# Substitutions in a minibinder against ribosomal protein uL24

The target is bacterial large ribosomal subunit protein uL24.

Target sequence: MKVKIRKGDRVIVISGKDKGKTGEVIRVIPEKGRVVVHGVNLRIKHQAQTQSRGRTIPAAKVEFEAPIHISNVMLVDPKDGKGTRVRIQRKDGKVIRISARTGTPIDK

Starting binder sequence: MEKAIKEMQKLFEEAFYDGSVKALRKLVKLVEKKVDERENYDEEEYEEFLQLAIAYVEIIEEFEDDDDEEAAELLELLKEILKRAKEELAQ

Backbone model:
Amino acid sequence: MKVKIRKGDRVIVISGKDKGKTGEVIRVIPEKGRVVVHGVNLRIKHQAQTQSRGRTIPAAKVEFEAPIHISNVMLVDPKDGKGTRVRIQRKDGKVIRISARTGTPIDK
Amino acid sequence: MEKAIKEMQKLFEEAFYDGSVKALRKLVKLVEKKVDERENYDEEEYEEFLQLAIAYVEIIEEFEDDDDEEAAELLELLKEILKRAKEELAQ
């Protein structure tokens, strides 16, 4: 059973062009195994300038955080700010996520 | 038209980042209204609005959540509205 990343979690990117960046998860897309992380995988969508009958329709551009695959991130240990695996601990009938590195609870 | 562009950006963010079908519905209505009212706006401002709307739709489509049939229908409707509006500009 895999620990799922949730909206609001802090994560660190472990591969690719954004390796080492941290950010808060703002959306989870579970059926595609992707997440959107604030400040990570920033892209610019360009709408090309268009010519029509001697007129120039202006170019447009939109900056956004594109989804990244969950295999490219790890949860951040709240004690040391580094990526960590997590383990499950049952406490008073509740399931909590614990940093495997430090034993610090991830959930608050 | 500046107000409409700001509203469209807010609705895009809700639809894309939050997965809000309600925001996508509102986005369709906003775009449809502004296309219907195009003669009331400065041509350059309307064209800016239209190009931004097209960009937002292409972003949403690339990362579409396939689980919501209403969202898929709304996106197709929005694409058709924008296709017709773009064709009318080319005339």

All structures and binding outcomes described here are computed predictions, not measurements.

1. E64Q with D65K is predicted to leave binding about the same. Binder Gln64 loses the backbone hydrogen bond that Glu64 makes with target Lys32, while Lys65 removes a negative charge beside target Glu31. These loop effects may cancel, or both may be minor. The starting design remains the parent, the best design so far, on which the next round builds.

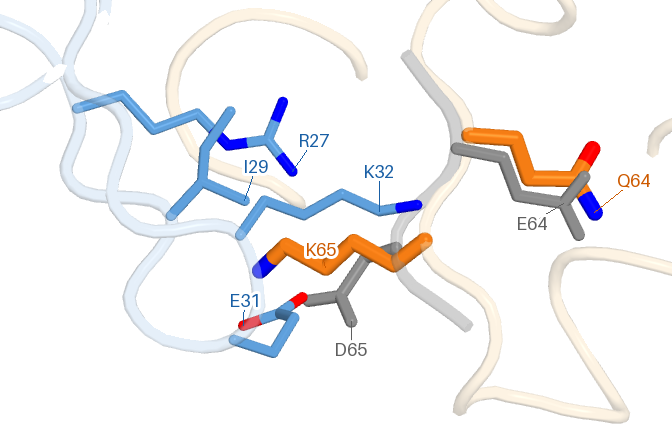
D65K and E64Q near target Arg27, Glu31 and Lys32, with old side chains gray, new ones orange and target residues blue. The close-ups each come from a single predicted structure, whose polar contacts are dashed; the discussion ignores those that don't recur across predictions.

2. F16Y with E64G is predicted to strengthen binding. Binder Tyr16 keeps the backbone hydrogen bond to target Arg27 and the contact with target Phe64, and its added hydroxyl bonds to the backbone of target Glu65. Binder Gly64 only grazes target Lys32. The new hydrogen bond is a plausible cause, though neither substitution is tested alone. Both enter the parent.

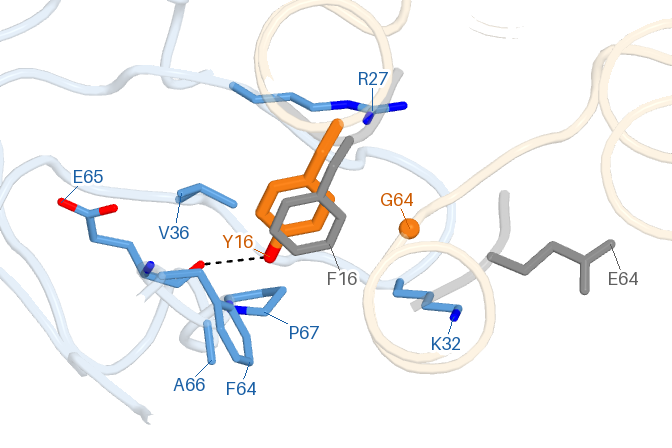
F16Y and E64G with target Arg27, Lys32, Phe64 and Glu65.

3. A55L alone strengthens predicted binding. In the binder's third helix, Ala55 meets only target Gln47, whereas leucine reaches across target Lys45, His46, Ala60, Lys61 and Val62. The larger nonpolar side chain probably fills space over these strands. The salt bridge to target Lys45 also passes from binder Glu58 to Glu62. Leu55 is carried forward.

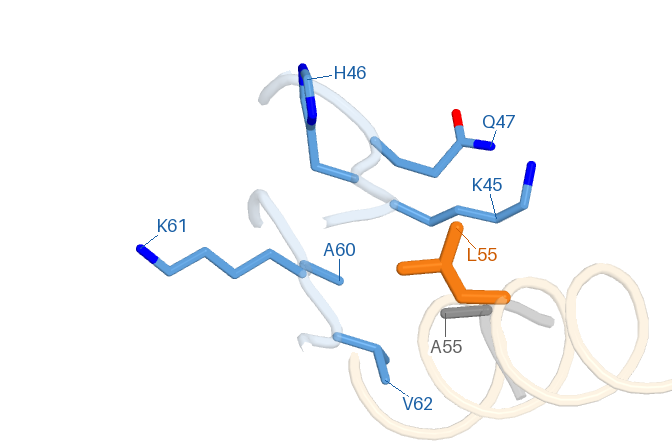
A55L with target Lys45, His46, Gln47, Ala60, Lys61 and Val62.

4. Together, Q9K, Y16F and L55A are predicted to weaken binding. Binder position 9 has no lasting target contact in either form. Phe16 gives up the hydrogen bond to the backbone of target Glu65, and Ala55 falls back to touching target Gln47. Undoing the gain of round 3 likely explains at least part of the loss. The parent stands.

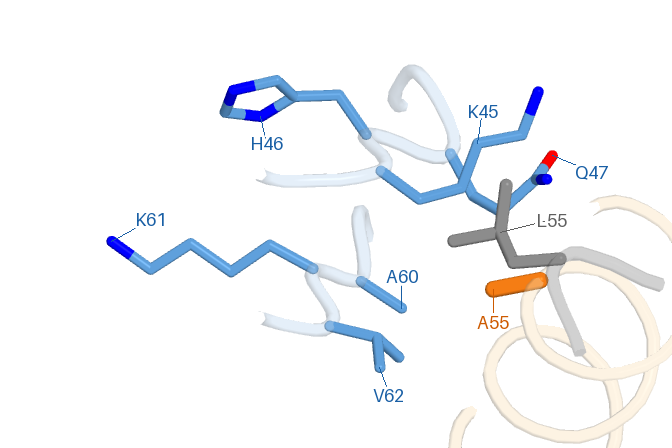
L55A facing target Lys45, Gln47, Ala60 and Val62.

5. With E48L, binding is predicted to strengthen. Binder Glu48 hardly reaches target Pro58, but leucine rests against both Pro58 and Ala60. Neither target residue offers a carboxylate a charged partner, so a hydrocarbon side chain seems the better match. Leu48 joins the parent.

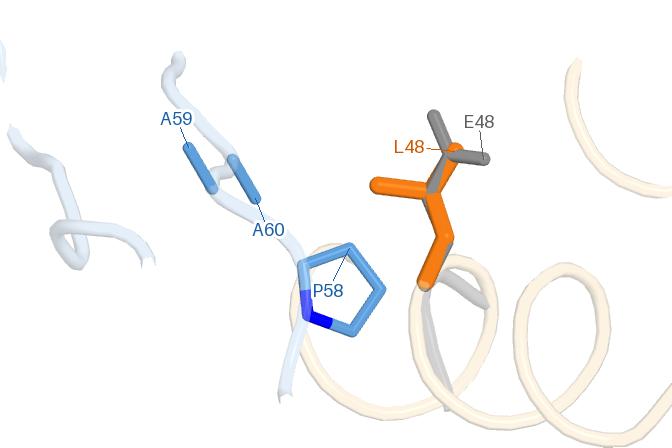
E48L beside target Pro58, Ala59 and Ala60.

6. Combining Q51M, L55S and I81L weakens predicted binding. Binder Met51 keeps contact with target Ile57 and adds Gln47, while binder position 81 stays off the interface. Ser55 trades leucine's broad packing for a hydrogen bond to target Gln47, and binder Leu48 loses target Pro58 and Ala60. Reduced nonpolar contact is the likely cost. None of these is kept.

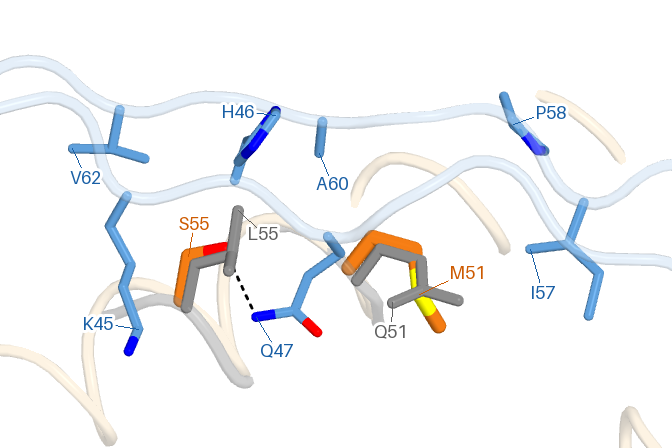
L55S and Q51M with target Lys45, Gln47, Ile57 and Val62.

7. Y56F, E62Q and D67N are predicted to weaken binding as a set. Either ring at binder position 56 lies against target Val62, and Asn67 replaces a like-charge approach to target Glu31 with a hydrogen bond. Gln62, however, reduces the salt bridge with target Lys45 to a hydrogen bond, which may account for the decline. The parent is retained.

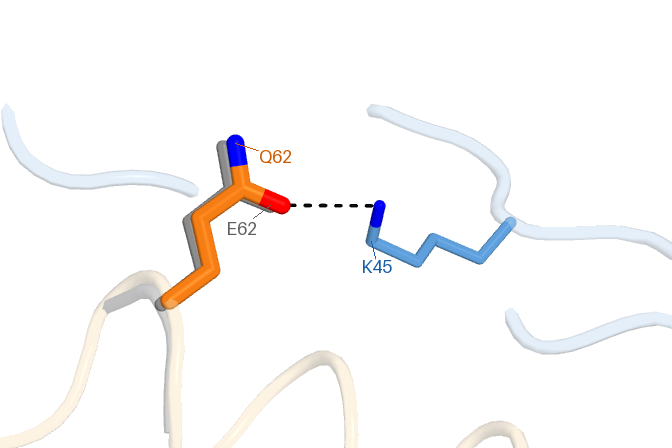
E62Q beside target Lys45.

8. For E43F, E47G and L52F, the prediction is stronger binding. Binder Phe43 lies along target Arg55 and Ile57, where glutamate only brushes Arg55, and Phe52 extends its position's contact from target Ala60 to Val62 as well. Gly47 forfeits a salt bridge to target Arg55 and most of its packing, while binder Gln51 gains hydrogen bonds to the backbone of target Ala48 and Pro58. These bonds and the broad aromatic faces apparently outweigh the loss. All three substitutions pass into the parent.

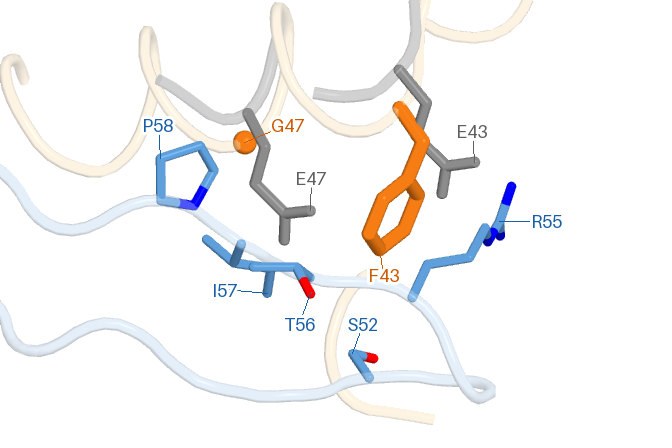
E43F and E47G with target Arg55, Ile57 and Pro58.

9. G19Q with D65N makes little difference to predicted binding. Binder Gln19 touches and hydrogen-bonds to target Arg27, which glycine scarcely reaches, and Asn65 removes a like charge near target Glu31. The contacts look favorable and do not explain the lack of gain. Neither substitution is kept.

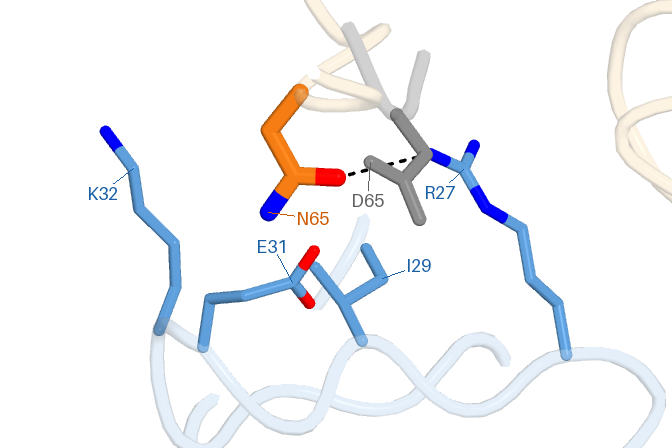
D65N near target Arg27, Ile29, Glu31 and Lys32.

10. I5M leaves predicted binding essentially unchanged. Neither isoleucine nor methionine at this site in the binder's first helix makes a persistent target contact, which fits the result. The parent keeps Ile5.

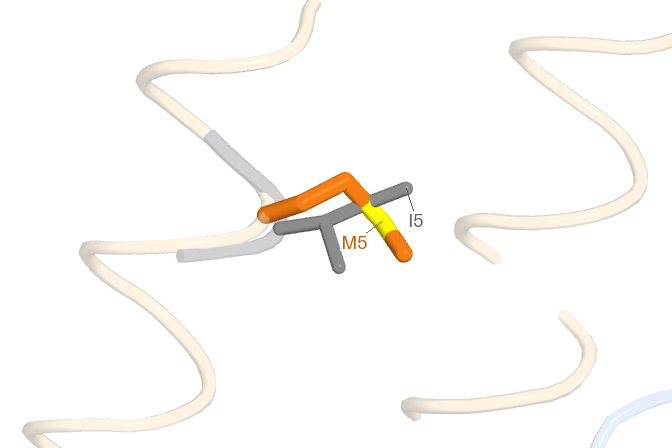
I5M, with no target residue close enough to be drawn.

11. After K86E, predicted binding holds level. Both side chains, on the binder's fourth helix, only skim target Gln47, so the charge reversal probably has little to act on. A new hydrogen bond from binder Gln51 to target Gln47 brings no evident benefit. Lys86 stays.

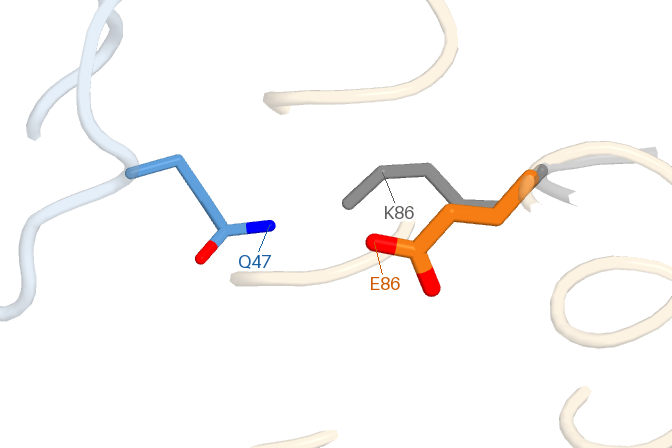
K86E near target Gln47.

12. D18Q is predicted to have little effect on binding. Binder Asp18 forms a salt bridge with target Lys7, and glutamine loses it without finding another partner. This ion pair appears dispensable, perhaps because water competes well for both charges. The parent is unchanged.

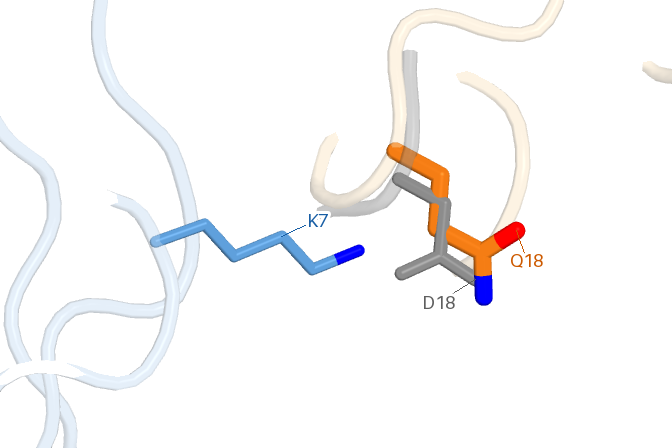
D18Q near target Lys7.

13. L55N with D67S roughly preserves predicted binding. Binder Asn55 still touches target Lys45, Gln47 and Val62, and adds hydrogen bonds to Gln47 and the Ala60 backbone, which may offset its narrower packing. Ser67 removes a negative charge near target Glu31 and could also compensate. The parent keeps Leu55 and Asp67.

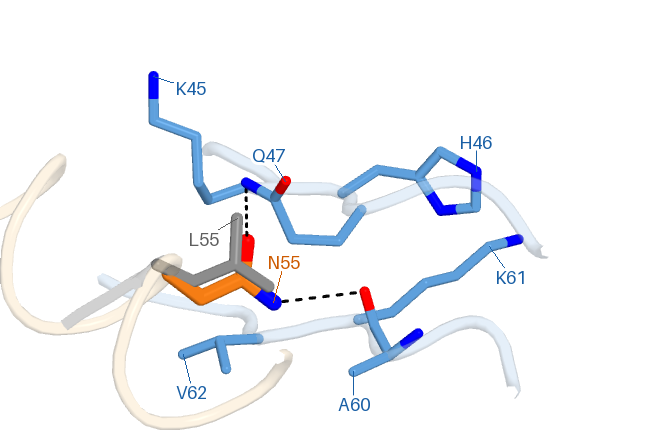
L55N with target Lys45, Gln47, Ala60 and Val62.

14. The combination of Y17W, F43N and E44H is predicted to weaken binding. Binder Tyr17 sits against target Ile26, Val36 and Glu65, hydrogen-bonding to both the side chain and backbone of Glu65. Tryptophan, bulkier and lacking the hydroxyl, retains only Ile26. Asn43 largely gives up phenylalanine's contact with target Arg55 and Ile57, while His44 touches target Pro58 as glutamate does. The losses at binder position 17, 43 or both could be responsible, and the set is dropped.

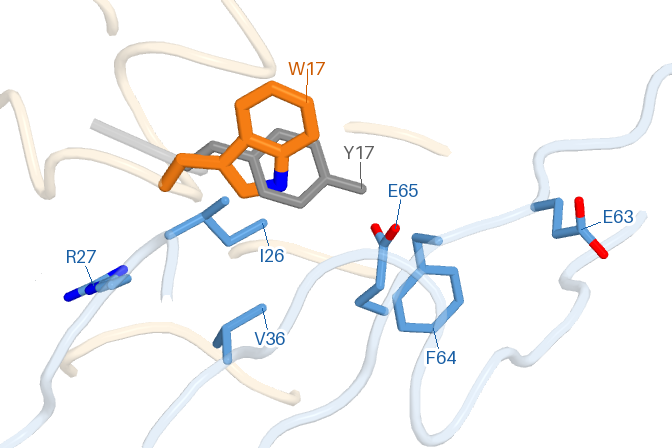
Y17W with target Ile26, Val36 and Glu65.

15. F43Q with I59E is predicted to weaken binding greatly. Binder Gln43 loses target Ile57 and only grazes Arg55. Ile59 covers target Lys45, Val62 and Phe64, whereas glutamate leaves Val62 and forms salt bridges with target Arg43 and Lys45. Elsewhere, binder Tyr16 loses its hydrogen bonds to the target and Tyr17 loses target Ile26. A charge on this largely nonpolar patch may shift the whole binder, though its effect cannot be separated from that of F43Q. The parent stands.

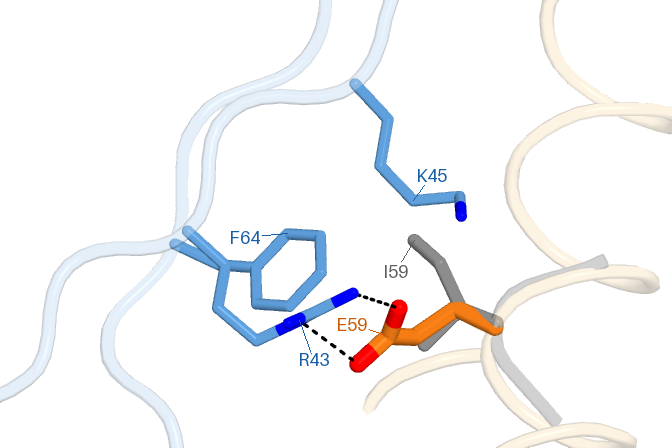
I59E with target Arg43, Lys45 and Phe64, the old binder laid onto the new pose.

16. With Y16F, G19V and L55Q, predicted binding weakens sharply. Binder Phe16 stays on target Phe64 but loses the hydrogen bonds to target Arg27 and Glu65, while Val19 now leans on Arg27. Gln55 bonds to the backbone of target His46 and Ala60 but packs less widely than leucine. Since an amide at binder position 55 is tolerated in round 13, polarity alone is an unlikely explanation, and glutamine's length or the first-helix changes may matter. None is carried forward.

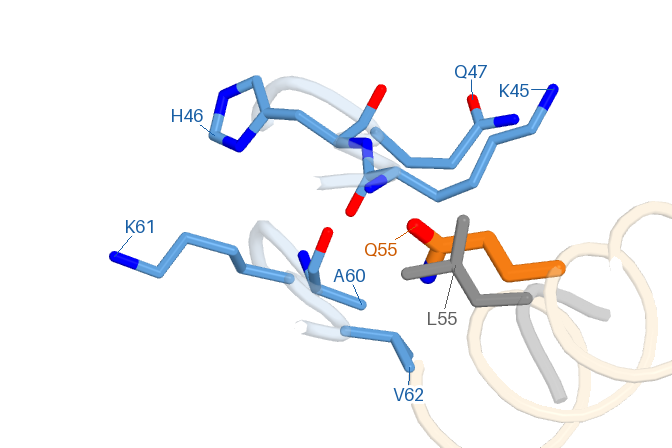
L55Q with target Lys45, His46, Ala60 and Val62.

The best design is the parent from round 8, carrying F16Y, E43F, E47G, E48L, L52F, A55L and E64G. It is predicted to bind far more strongly than the starting design, and its interface is modelled with confidence.

Final binder sequence: MEKAIKEMQKLFEEAYYDGSVKALRKLVKLVEKKVDERENYDFEEYGLFLQFAILYVEIIEEFGDDDDEEAAELLELLKEILKRAKEELAQ

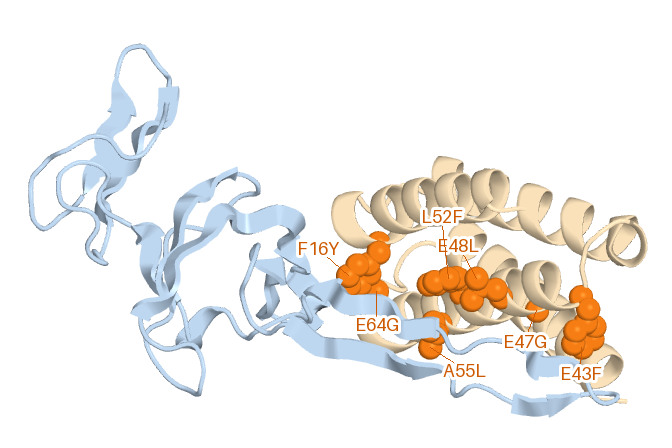
The final complex, with the target pale blue, the binder pale orange and side chains that differ from the start as orange spheres.

Against this target, the predictions favor nonpolar side chains along the binder's third helix. The clearest evidence, from single substitutions, supports Leu55 over the strands around target Lys45 and Val62, and Leu48 at target Pro58. Evidence from combined substitutions supports Phe43 on target Arg55 and Ile57, Phe52 on target Ala60 and Val62, and Ile59 on target Val62 and Phe64. It also points to tyrosines at binder positions 16 and 17, which pair ring packing with hydrogen bonds to target Glu65, and to binder Glu62 opposite target Lys45.

The predictions disfavor alanine at binder position 55, along with combinations that put serine or glutamine there, although asparagine appears tolerated. They also disfavor sets containing glutamate at 59, tryptophan at 17 or an amide at 43. Removing like charges near target Glu31 brings no clear predicted gain, and extra salt bridges or hydrogen bonds do not reliably make up for lost packing.